# Nanobody variants against a putative membrane protein from Parapedobacter

The site on this putative Parapedobacter membrane protein posed a mixed chemical problem. Its helices placed glutamates, which are costly to bury without polar partners, beside exposed methionine and valine, which suit nonpolar cover.

Target sequence: MKKKEKKQMKKINLLWLVMPCVLLAGACDDDDDDRVDRMQNQEFVTLAASSNRFEIEAGELAGEQGADDRVIEYGNHMVMDHGMAGTELAALATAKGWNMPNDLLEKEREMLEDLMVLEGAAFDQEFARKMVISHEEAVSLFERASGPEGVLDEELREWAAGKLPTLRAHLEDARALNAQINP

Starting nanobody: EVQLVESGGGVVQPGRSLRLSCAASGFTLSDYYMHWVRQAPGKGLEWIGNINRKGRTSYNPSLKSLVTISRDDSTNTLYLQMNSLRAEDTAIYYCARLGGGYLDRGSSDEFLNYWGKGTLVTVSS

Modelled complex:
């Protein structure tokens, strides 16, 4: 084998996530809402994996490039909690046959690249801002996934709901950190 | 191609110390953050700590006084030293590569989350 297996498609599985209407029949809510905006299982896995990986990578960078002890400690906390969450999500994806993408999505990649070129106080300032942004987005994503228009797989929905208290605590802590670093 | 193999587990009496090893192949340990994680019977995964590419270590605050992570770059081996072991330290211990390899490493390997098979530590009288 001269190269890694190459996915012909974008490998975000978004392009042809054709859901048989049969699978969605019998959902708990029979109104029109699930037909318009329902989040698919694979869609959530892809978004959550990228979000979670960003937190791990950014948290590791904080340990190398940060200056303020509060930034470094927040980063270690992100590696701990999101490392565990990433392992849990990978286990679910394997058990259910979902794809767990290896790459960061463009948004997360750009955020990480912005951090990679900074050191010291400049790193601290941008890290704190990005932690607020990324956790606001993560809370929103997990609220949607666990809500009435969320994923149909019950285990995935319960996993998402179970992560919300931690993600909200992370967001509160990120906002406090940001107020301290970027007053 | 990437492999992580833990060793050094076994049955140990309370109060004793134990050093676990993680032999890495297929990559250079010092190019990545390396982590130790454990799972006690019937419990979820618990992060123990990591060592960054420059050799700086960070630990779960609840375990900080009990553990030390180190790395020998000449043998590509990661270590976990555990002291004053208690029954609650009974677990399967894993080394893992969880992140740190995504951008600009020349190849975006599809196996960014790599785990060893684990080594069982039983702390028992």
């Amino acid at each position: 084998m001269k190269k890694k297996e190459k996915k012909q498609m974008k490998k975000i599985n978004l392009l042809w996530l054709v859901m048989p209407c049969v699978l969605l029949a019998g959902a708990c809510d029979d109104d029109d809402d699930d037909r318009v905006d329902r989040m698919q299982n694979q869609e959530f896995v892809t978004l959550a994996a990228s979000s979670n990986r960003f937190e791990i990578e950014a948290g590791e960078l904080a340990g190398e490039q940060g200056a303020d002890d509060r930034v470094i400690e927040y980063g270690n906390h992100m590696v701990m909690d999101h490392g565990m969450a990433g392992t849990e999500l990978a286990a679910l994806a394997t058990a259910k046959g979902w794809n767990m993408p290896n790459d960061l999505l463009e948004k997360e990649r750009e955020m990480l690249e912005d951090l990679m070129v900074l050191e010291g106080a400049a790193f601290d300032q941008e890290f704190a801002r990005k932690m607020v942004i990324s956790h606001e987005e993560a809370v929103s994503l997990f609220e949607r996934a666990s809500g009435p228009e969320g994923v149909l797989d019950e285990e995935l929905r319960e996993w998402a709901a179970g992560k919300l208290p931690t993600l909200r605590a992370h967001l509160e802590d990120a906002r406090a950190l940001n107020a301290q670093i970027n007053p | 191609e990437v492999q992580l193999v833990e060793s050094g587990g076994g049955v140990v009496q309370p109060g004793r110390s134990l050093r676990l090893s993680c032999a890495a192949s297929g990559f250079t340990l010092s190019d990545y953050y390396m982590h130790w994680v454990r799972q006690a019977p019937g419990k979820g995964l618990e992060w123990i700590g990591n060592i960054n590419r420059k050799g700086r270590t960070s630990y779960n605050p609840s375990l900080k006084s009990l553990v030390t992570i180190s790395r020998d770059d000449s043998t590509n081996t990661l270590y976990l030293q555990m002291n004053s072991l208690r029954a609650e330290d009974t677990a399967i211990y894993y080394c893992a590569r969880l992140g740190g390899g995504y951008l600009d490493r020349g190849s975006s390997d599809e196996f960014l989350n790599y785990w060893g098979k684990g080594t069982l530590v039983t702390v028992s009288s």

All structures and outcomes described here were model predictions, not experimental results. Residues are numbered sequentially along each chain, without an antibody numbering scheme. All changes were made in the binder, and the starting design served as the first lead.

## Mutant 1

With G to M at position 99 and S to R at position 107, the nanobody ended up a weaker predicted binder. In CDR3, G99 had lightly touched target I56, E57 and E60, while S107 had no consistent partner. The mutant could not be placed reliably, so crowding by methionine was only a possible cause, and the lead was kept.

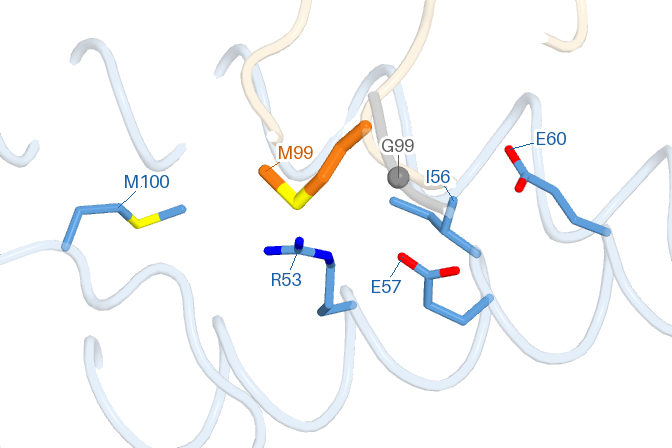
G to M at position 99, with the old residue in gray, the new in orange, and target R53, I56, E57, E60 and M100 in blue. Here and below, any dashes link polar atoms that lie close in one sampled model; the text counts only contacts that most of the models share.

## Mutant 2

In the mutant with G to S at position 101 and Y to I at position 102, predicted recognition of the target was essentially intact. Binder Y102 had rested against target D103, L104 and R109, whereas isoleucine only grazed target E57 in a shifted pose. New packing of binder V37 on target M80 may have compensated. Neither CDR3 change was retained.

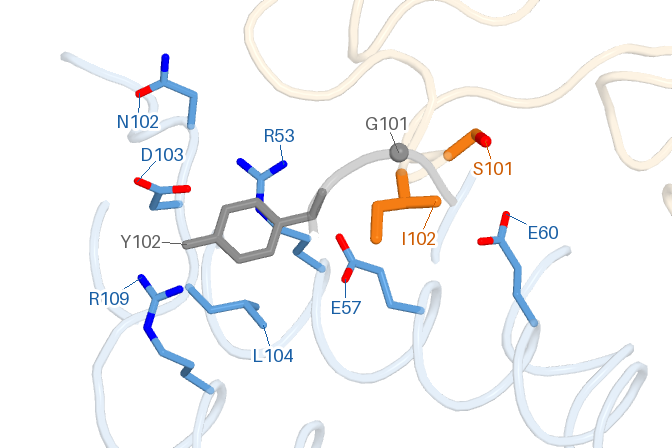
Y to I at position 102 and G to S at position 101, with target R53, E57, E60, N102, D103, L104 and R109.

## Mutant 3

For L to A at position 112, predicted binding was higher, and this mutant became the current lead. The CDR3 leucine had only brushed target R53 and N102, and alanine made no lasting contact. The benefit therefore seemed indirect: binder H35 gained packing on target V79 and binder N50 a hydrogen bond to target N76, although some CDR3 contacts lapsed.

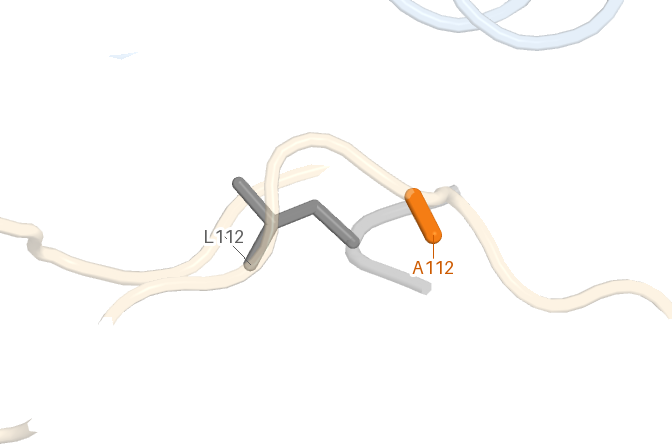
L to A at position 112, with the old binder overlaid on the new pose and no target residue near enough to draw.

## Mutant 4

Following R to F at position 53, the modelled complex was less stable than that of the current lead. This CDR2 arginine had formed a salt bridge with target E64, which an uncharged ring cannot replace. Phenylalanine found no steady partner, the pose moved, and CDR3 lost contacts with target E57, G83 and L112.

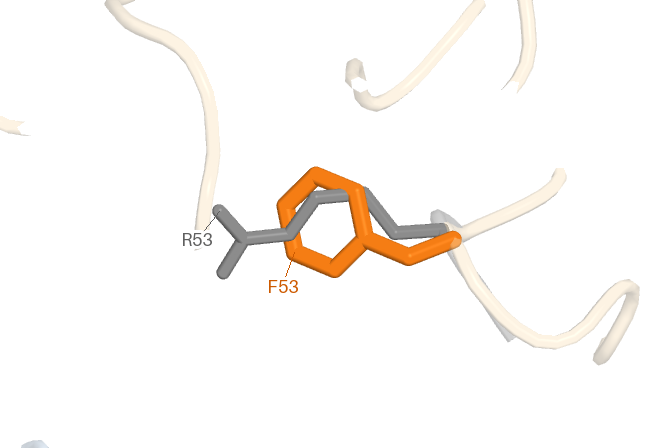
R to F at position 53, with the old binder overlaid on the new pose and no target residue within drawing range.

## Mutant 5

With L to H at position 98, the nanobody became a far weaker predicted binder. The CDR3 leucine had lain against target M80 and G83, and no reliable pose emerged without it. A rigid, polar imidazole probably suited this nonpolar patch poorly.

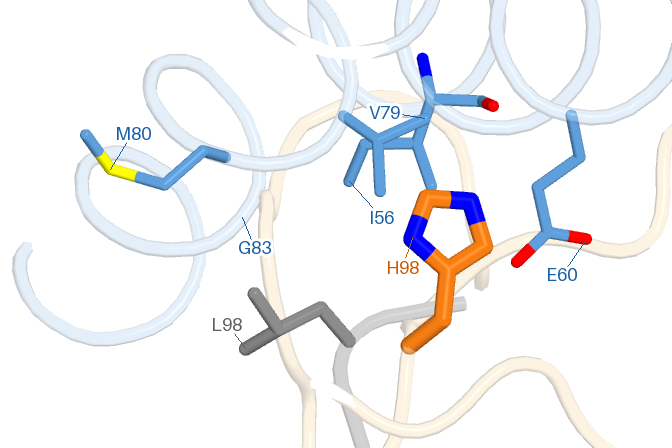
L to H at position 98, overlaid on the earlier pose, with target I56, E60, V79, M80 and G83.

## Mutant 6

In the mutant with S to A at position 58 and F to H at position 111, predicted recognition was far poorer. Alanine removed the CDR2 hydroxyl that had hydrogen-bonded to target N76. In CDR3, F111 had packed against target R53, N102 and D103, whereas histidine made only glancing contacts as the binder shifted. Either loss could have driven the decline.

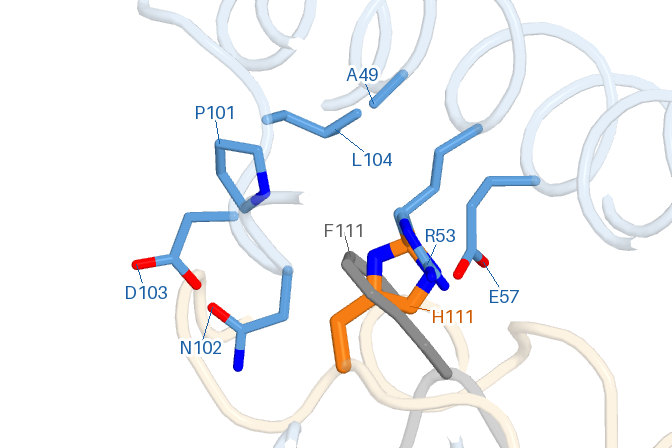
F to H at position 111, with target A49, R53, E57, P101, N102, D103 and L104.

## Mutant 7

For L to Y at position 103 and N to Q at position 113, computed binding was higher, and both CDR3 changes entered the current lead. The local contacts did not explain this. Tyrosine gave up leucine's packing on target L112 and E113, and glutamine only skimmed target G83 and T87, to which asparagine had hydrogen-bonded. The gain may have come from the altered pose, in which binder H35 hydrogen-bonded to target E60 and binder R105 formed a salt bridge with target E113, despite approaching the like-charged target R109.

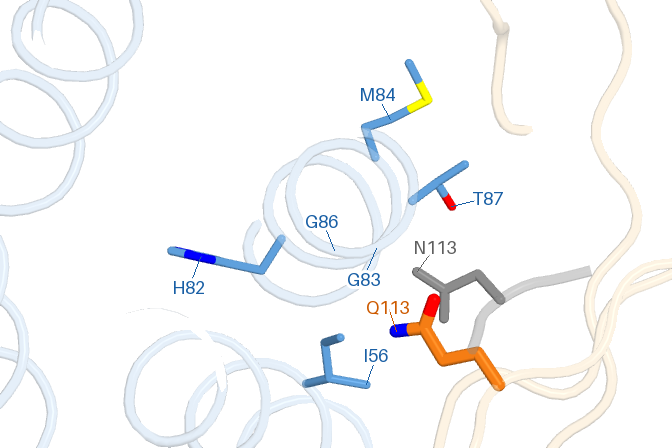
N to Q at position 113, with target I56, H82, G83, M84, G86 and T87.

## Mutant 8

Following G to T at position 99 and R to K at position 105, the predicted complex was less stable. The backbone of binder G99 had hydrogen-bonded to target E60. Threonine also bonded there and added packing, but the pose moved and binder G100 lost its backbone bond to target E57. Lysine kept the positive charge without keeping the salt bridge to target E113, so neither change could be blamed alone.

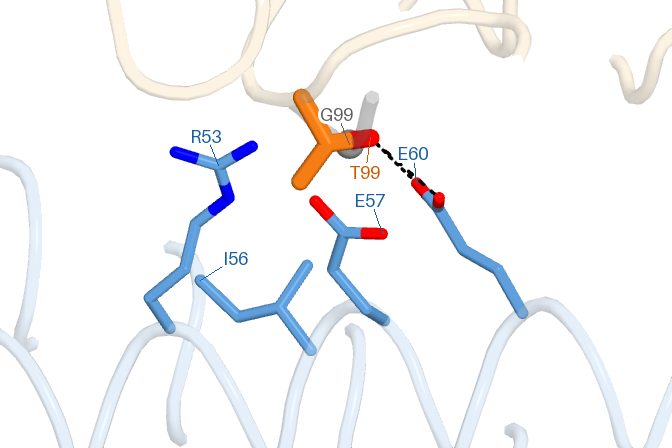
G to T at position 99, with target R53, I56, E57 and E60.

## Mutant 9

With S to T at position 107 and Q to D at position 113, the nanobody was expected to bind more weakly. Position 107 had no steady contact in either form. Aspartate, shorter than glutamine and charged, left the neighborhood of target G83 and T87 and only grazed target R53. The binder shifted, losing hydrogen bonds from its Y33 and H35 to target E64 and E60, which plausibly contributed.

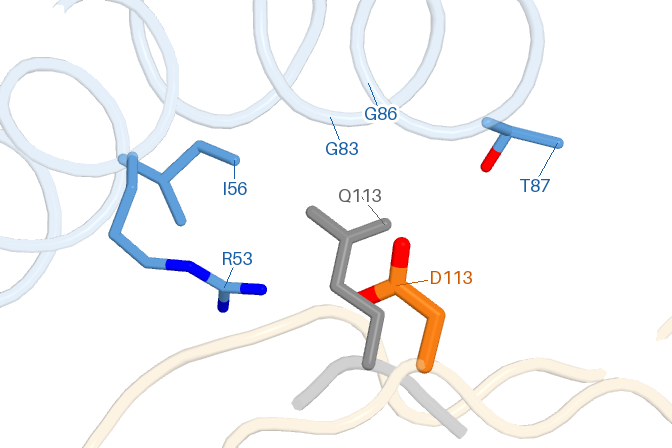
Q to D at position 113, with target R53, I56, G83, G86 and T87.

## Mutant 10

In the mutant with S to L at position 58 and F to Y at position 111, modelled recognition was far poorer. Binder S58 had lightly touched target N76, while F111 had nestled among target R53, E57, N102, D103 and L104. No dependable pose was obtained. Tyrosine's hydroxyl may not have fitted that enclosure, though the bulkier leucine could also have been responsible.

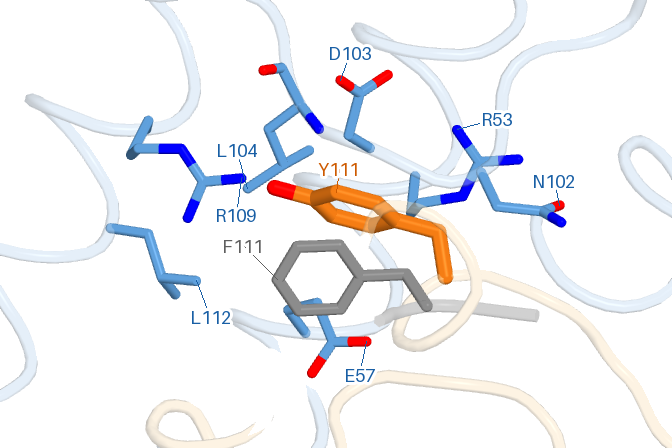
F to Y at position 111, overlaid on the earlier pose, with target R53, E57, N102, D103, L104, R109 and L112.

## Mutant 11

For Y to L at position 103, predicted binding was about steady, and the current lead kept tyrosine. Neither residue held a consistent target contact. This reversion suggested that binder Q113 had supplied the gain in mutant 7.

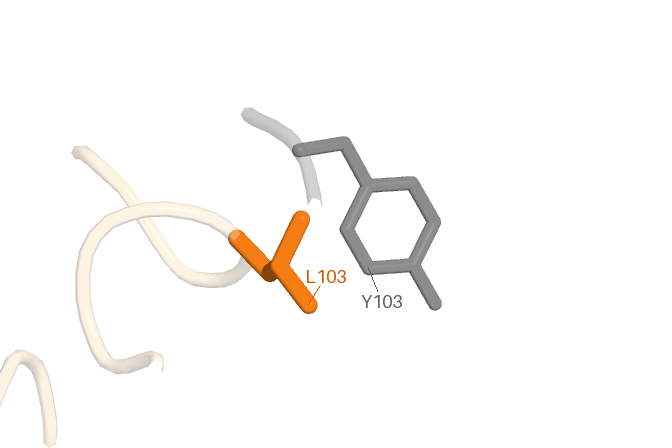
Y to L at position 103, with the old binder overlaid on the new pose and no target residue close enough to show.

## Mutant 12

Following K to H at position 54, the computed complex was about equally stable. In CDR2, histidine turned lysine's marginal contact with target E64 into a hydrogen bond. Binder N50 regained its bond to target N76, but binder W115 lost one to target T87. These effects may have cancelled, and the change was not kept.

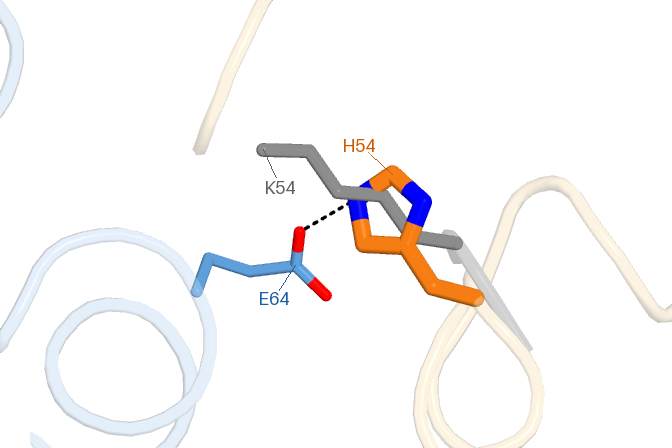
K to H at position 54, with target E64.

## Mutant 13

With Y to N at position 33 and G to Y at position 99, the nanobody ended up a far weaker predicted binder. In CDR1, Y33 had packed against target E60 and E64 and hydrogen-bonded to the backbone of both, whereas asparagine reached only E60. Binder Y99 leaned on target I56 and V79, but the pose shifted and the backbone bonds from positions 99 and 100 disappeared. Both changes may have been costly.

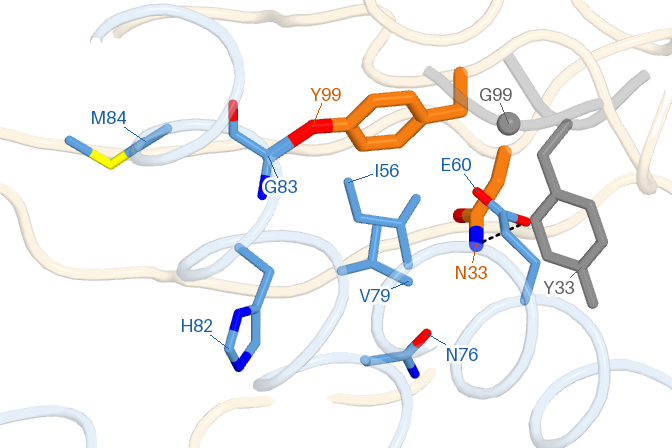
G to Y at position 99 and Y to N at position 33, with target I56, E60, N76, V79, H82, G83 and M84.

## Mutant 14

In the mutant with D to H at position 109 and A to Y at position 112, predicted recognition was better, and both CDR3 changes joined the current lead. Tyrosine packed against target N102, which alanine had scarcely reached. Histidine only brushed target N102 and D103, but removing a negative charge near D103 may have helped. The pose adjusted, bringing binder V37 and L45 onto target M80 and restoring the bond from binder N50 to target N76. The two contributions were not separated.

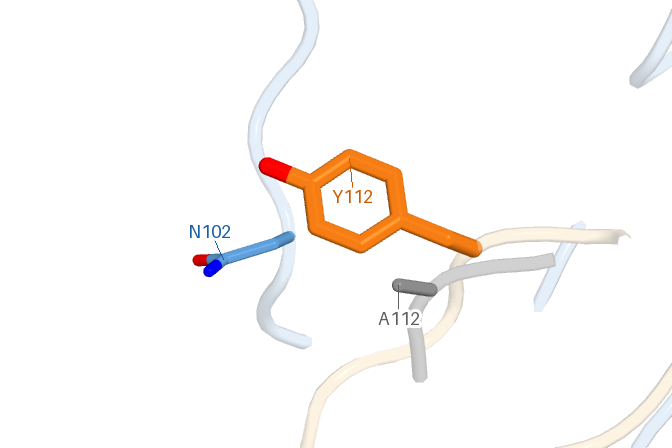
A to Y at position 112, with target N102.

## Mutant 15

For G to K at position 99, predicted binding was far lower. Glycine had bonded through its backbone to target E60, and the lysine mutant could not be positioned with confidence. Although a positive charge might seem suited to the nearby glutamates, this position probably required glycine's small size or backbone flexibility. That reading also fitted the methionine, threonine and tyrosine mutants.

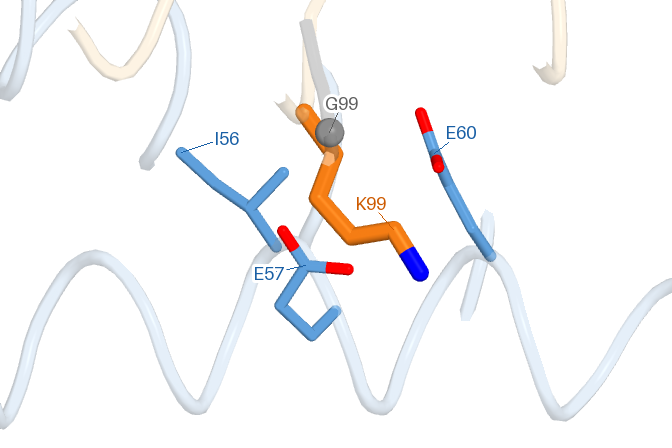
G to K at position 99, overlaid on the earlier pose, with target I56, E57 and E60.

## Final design and target preferences

Mutant 14 was the best design overall, with a confidently modelled interface and far better predicted binding than the start. It carried Y103, H109, Y112 and Q113.

Final sequence: EVQLVESGGGVVQPGRSLRLSCAASGFTLSDYYMHWVRQAPGKGLEWIGNINRKGRTSYNPSLKSLVTISRDDSTNTLYLQMNSLRAEDTAIYYCARLGGGYYDRGSSHEFYQYWGKGTLVTVSS

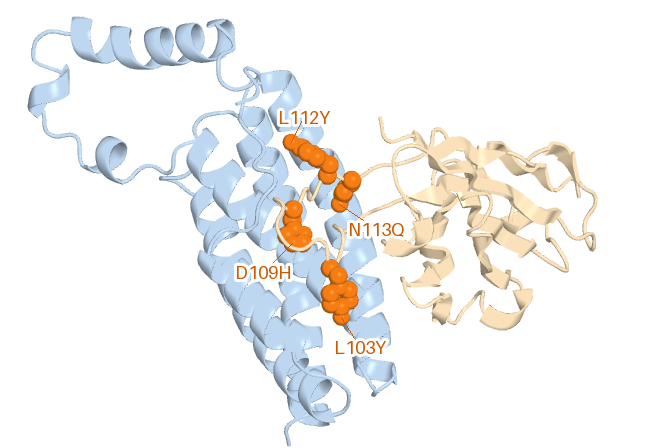
The final complex, with the target in pale blue, the binder in pale orange, and side chains that differ from the start as orange spheres.

At the target's glutamates, the predictions favored well-placed polar partners: the binder's G99 and G100 backbones for E60 and E57, its H35 for E60, its R53 for E64, and its Y33 spanning E60 and E64. They favored nonpolar cover for target V79, M80 and M84, supplied by binder L98 and framework V37, L45 and W47. Hydrogen bonds flanked that patch, from binder N50 to target N76 and from binder Q113 and W115 to target T87. At the target loop from N102 to L104, the preferred design presented aromatic rings, F111 and Y112.

The predictions disfavored adding a side chain at binder position 99, placing histidine at 98, or losing the salt bridge at 53. Paired changes also argued, less directly, against a more polar ring at 111, a shorter residue at 33, replacing serine at 58, or an acid at 113. Positions 54 and 103 tolerated the alternatives tried.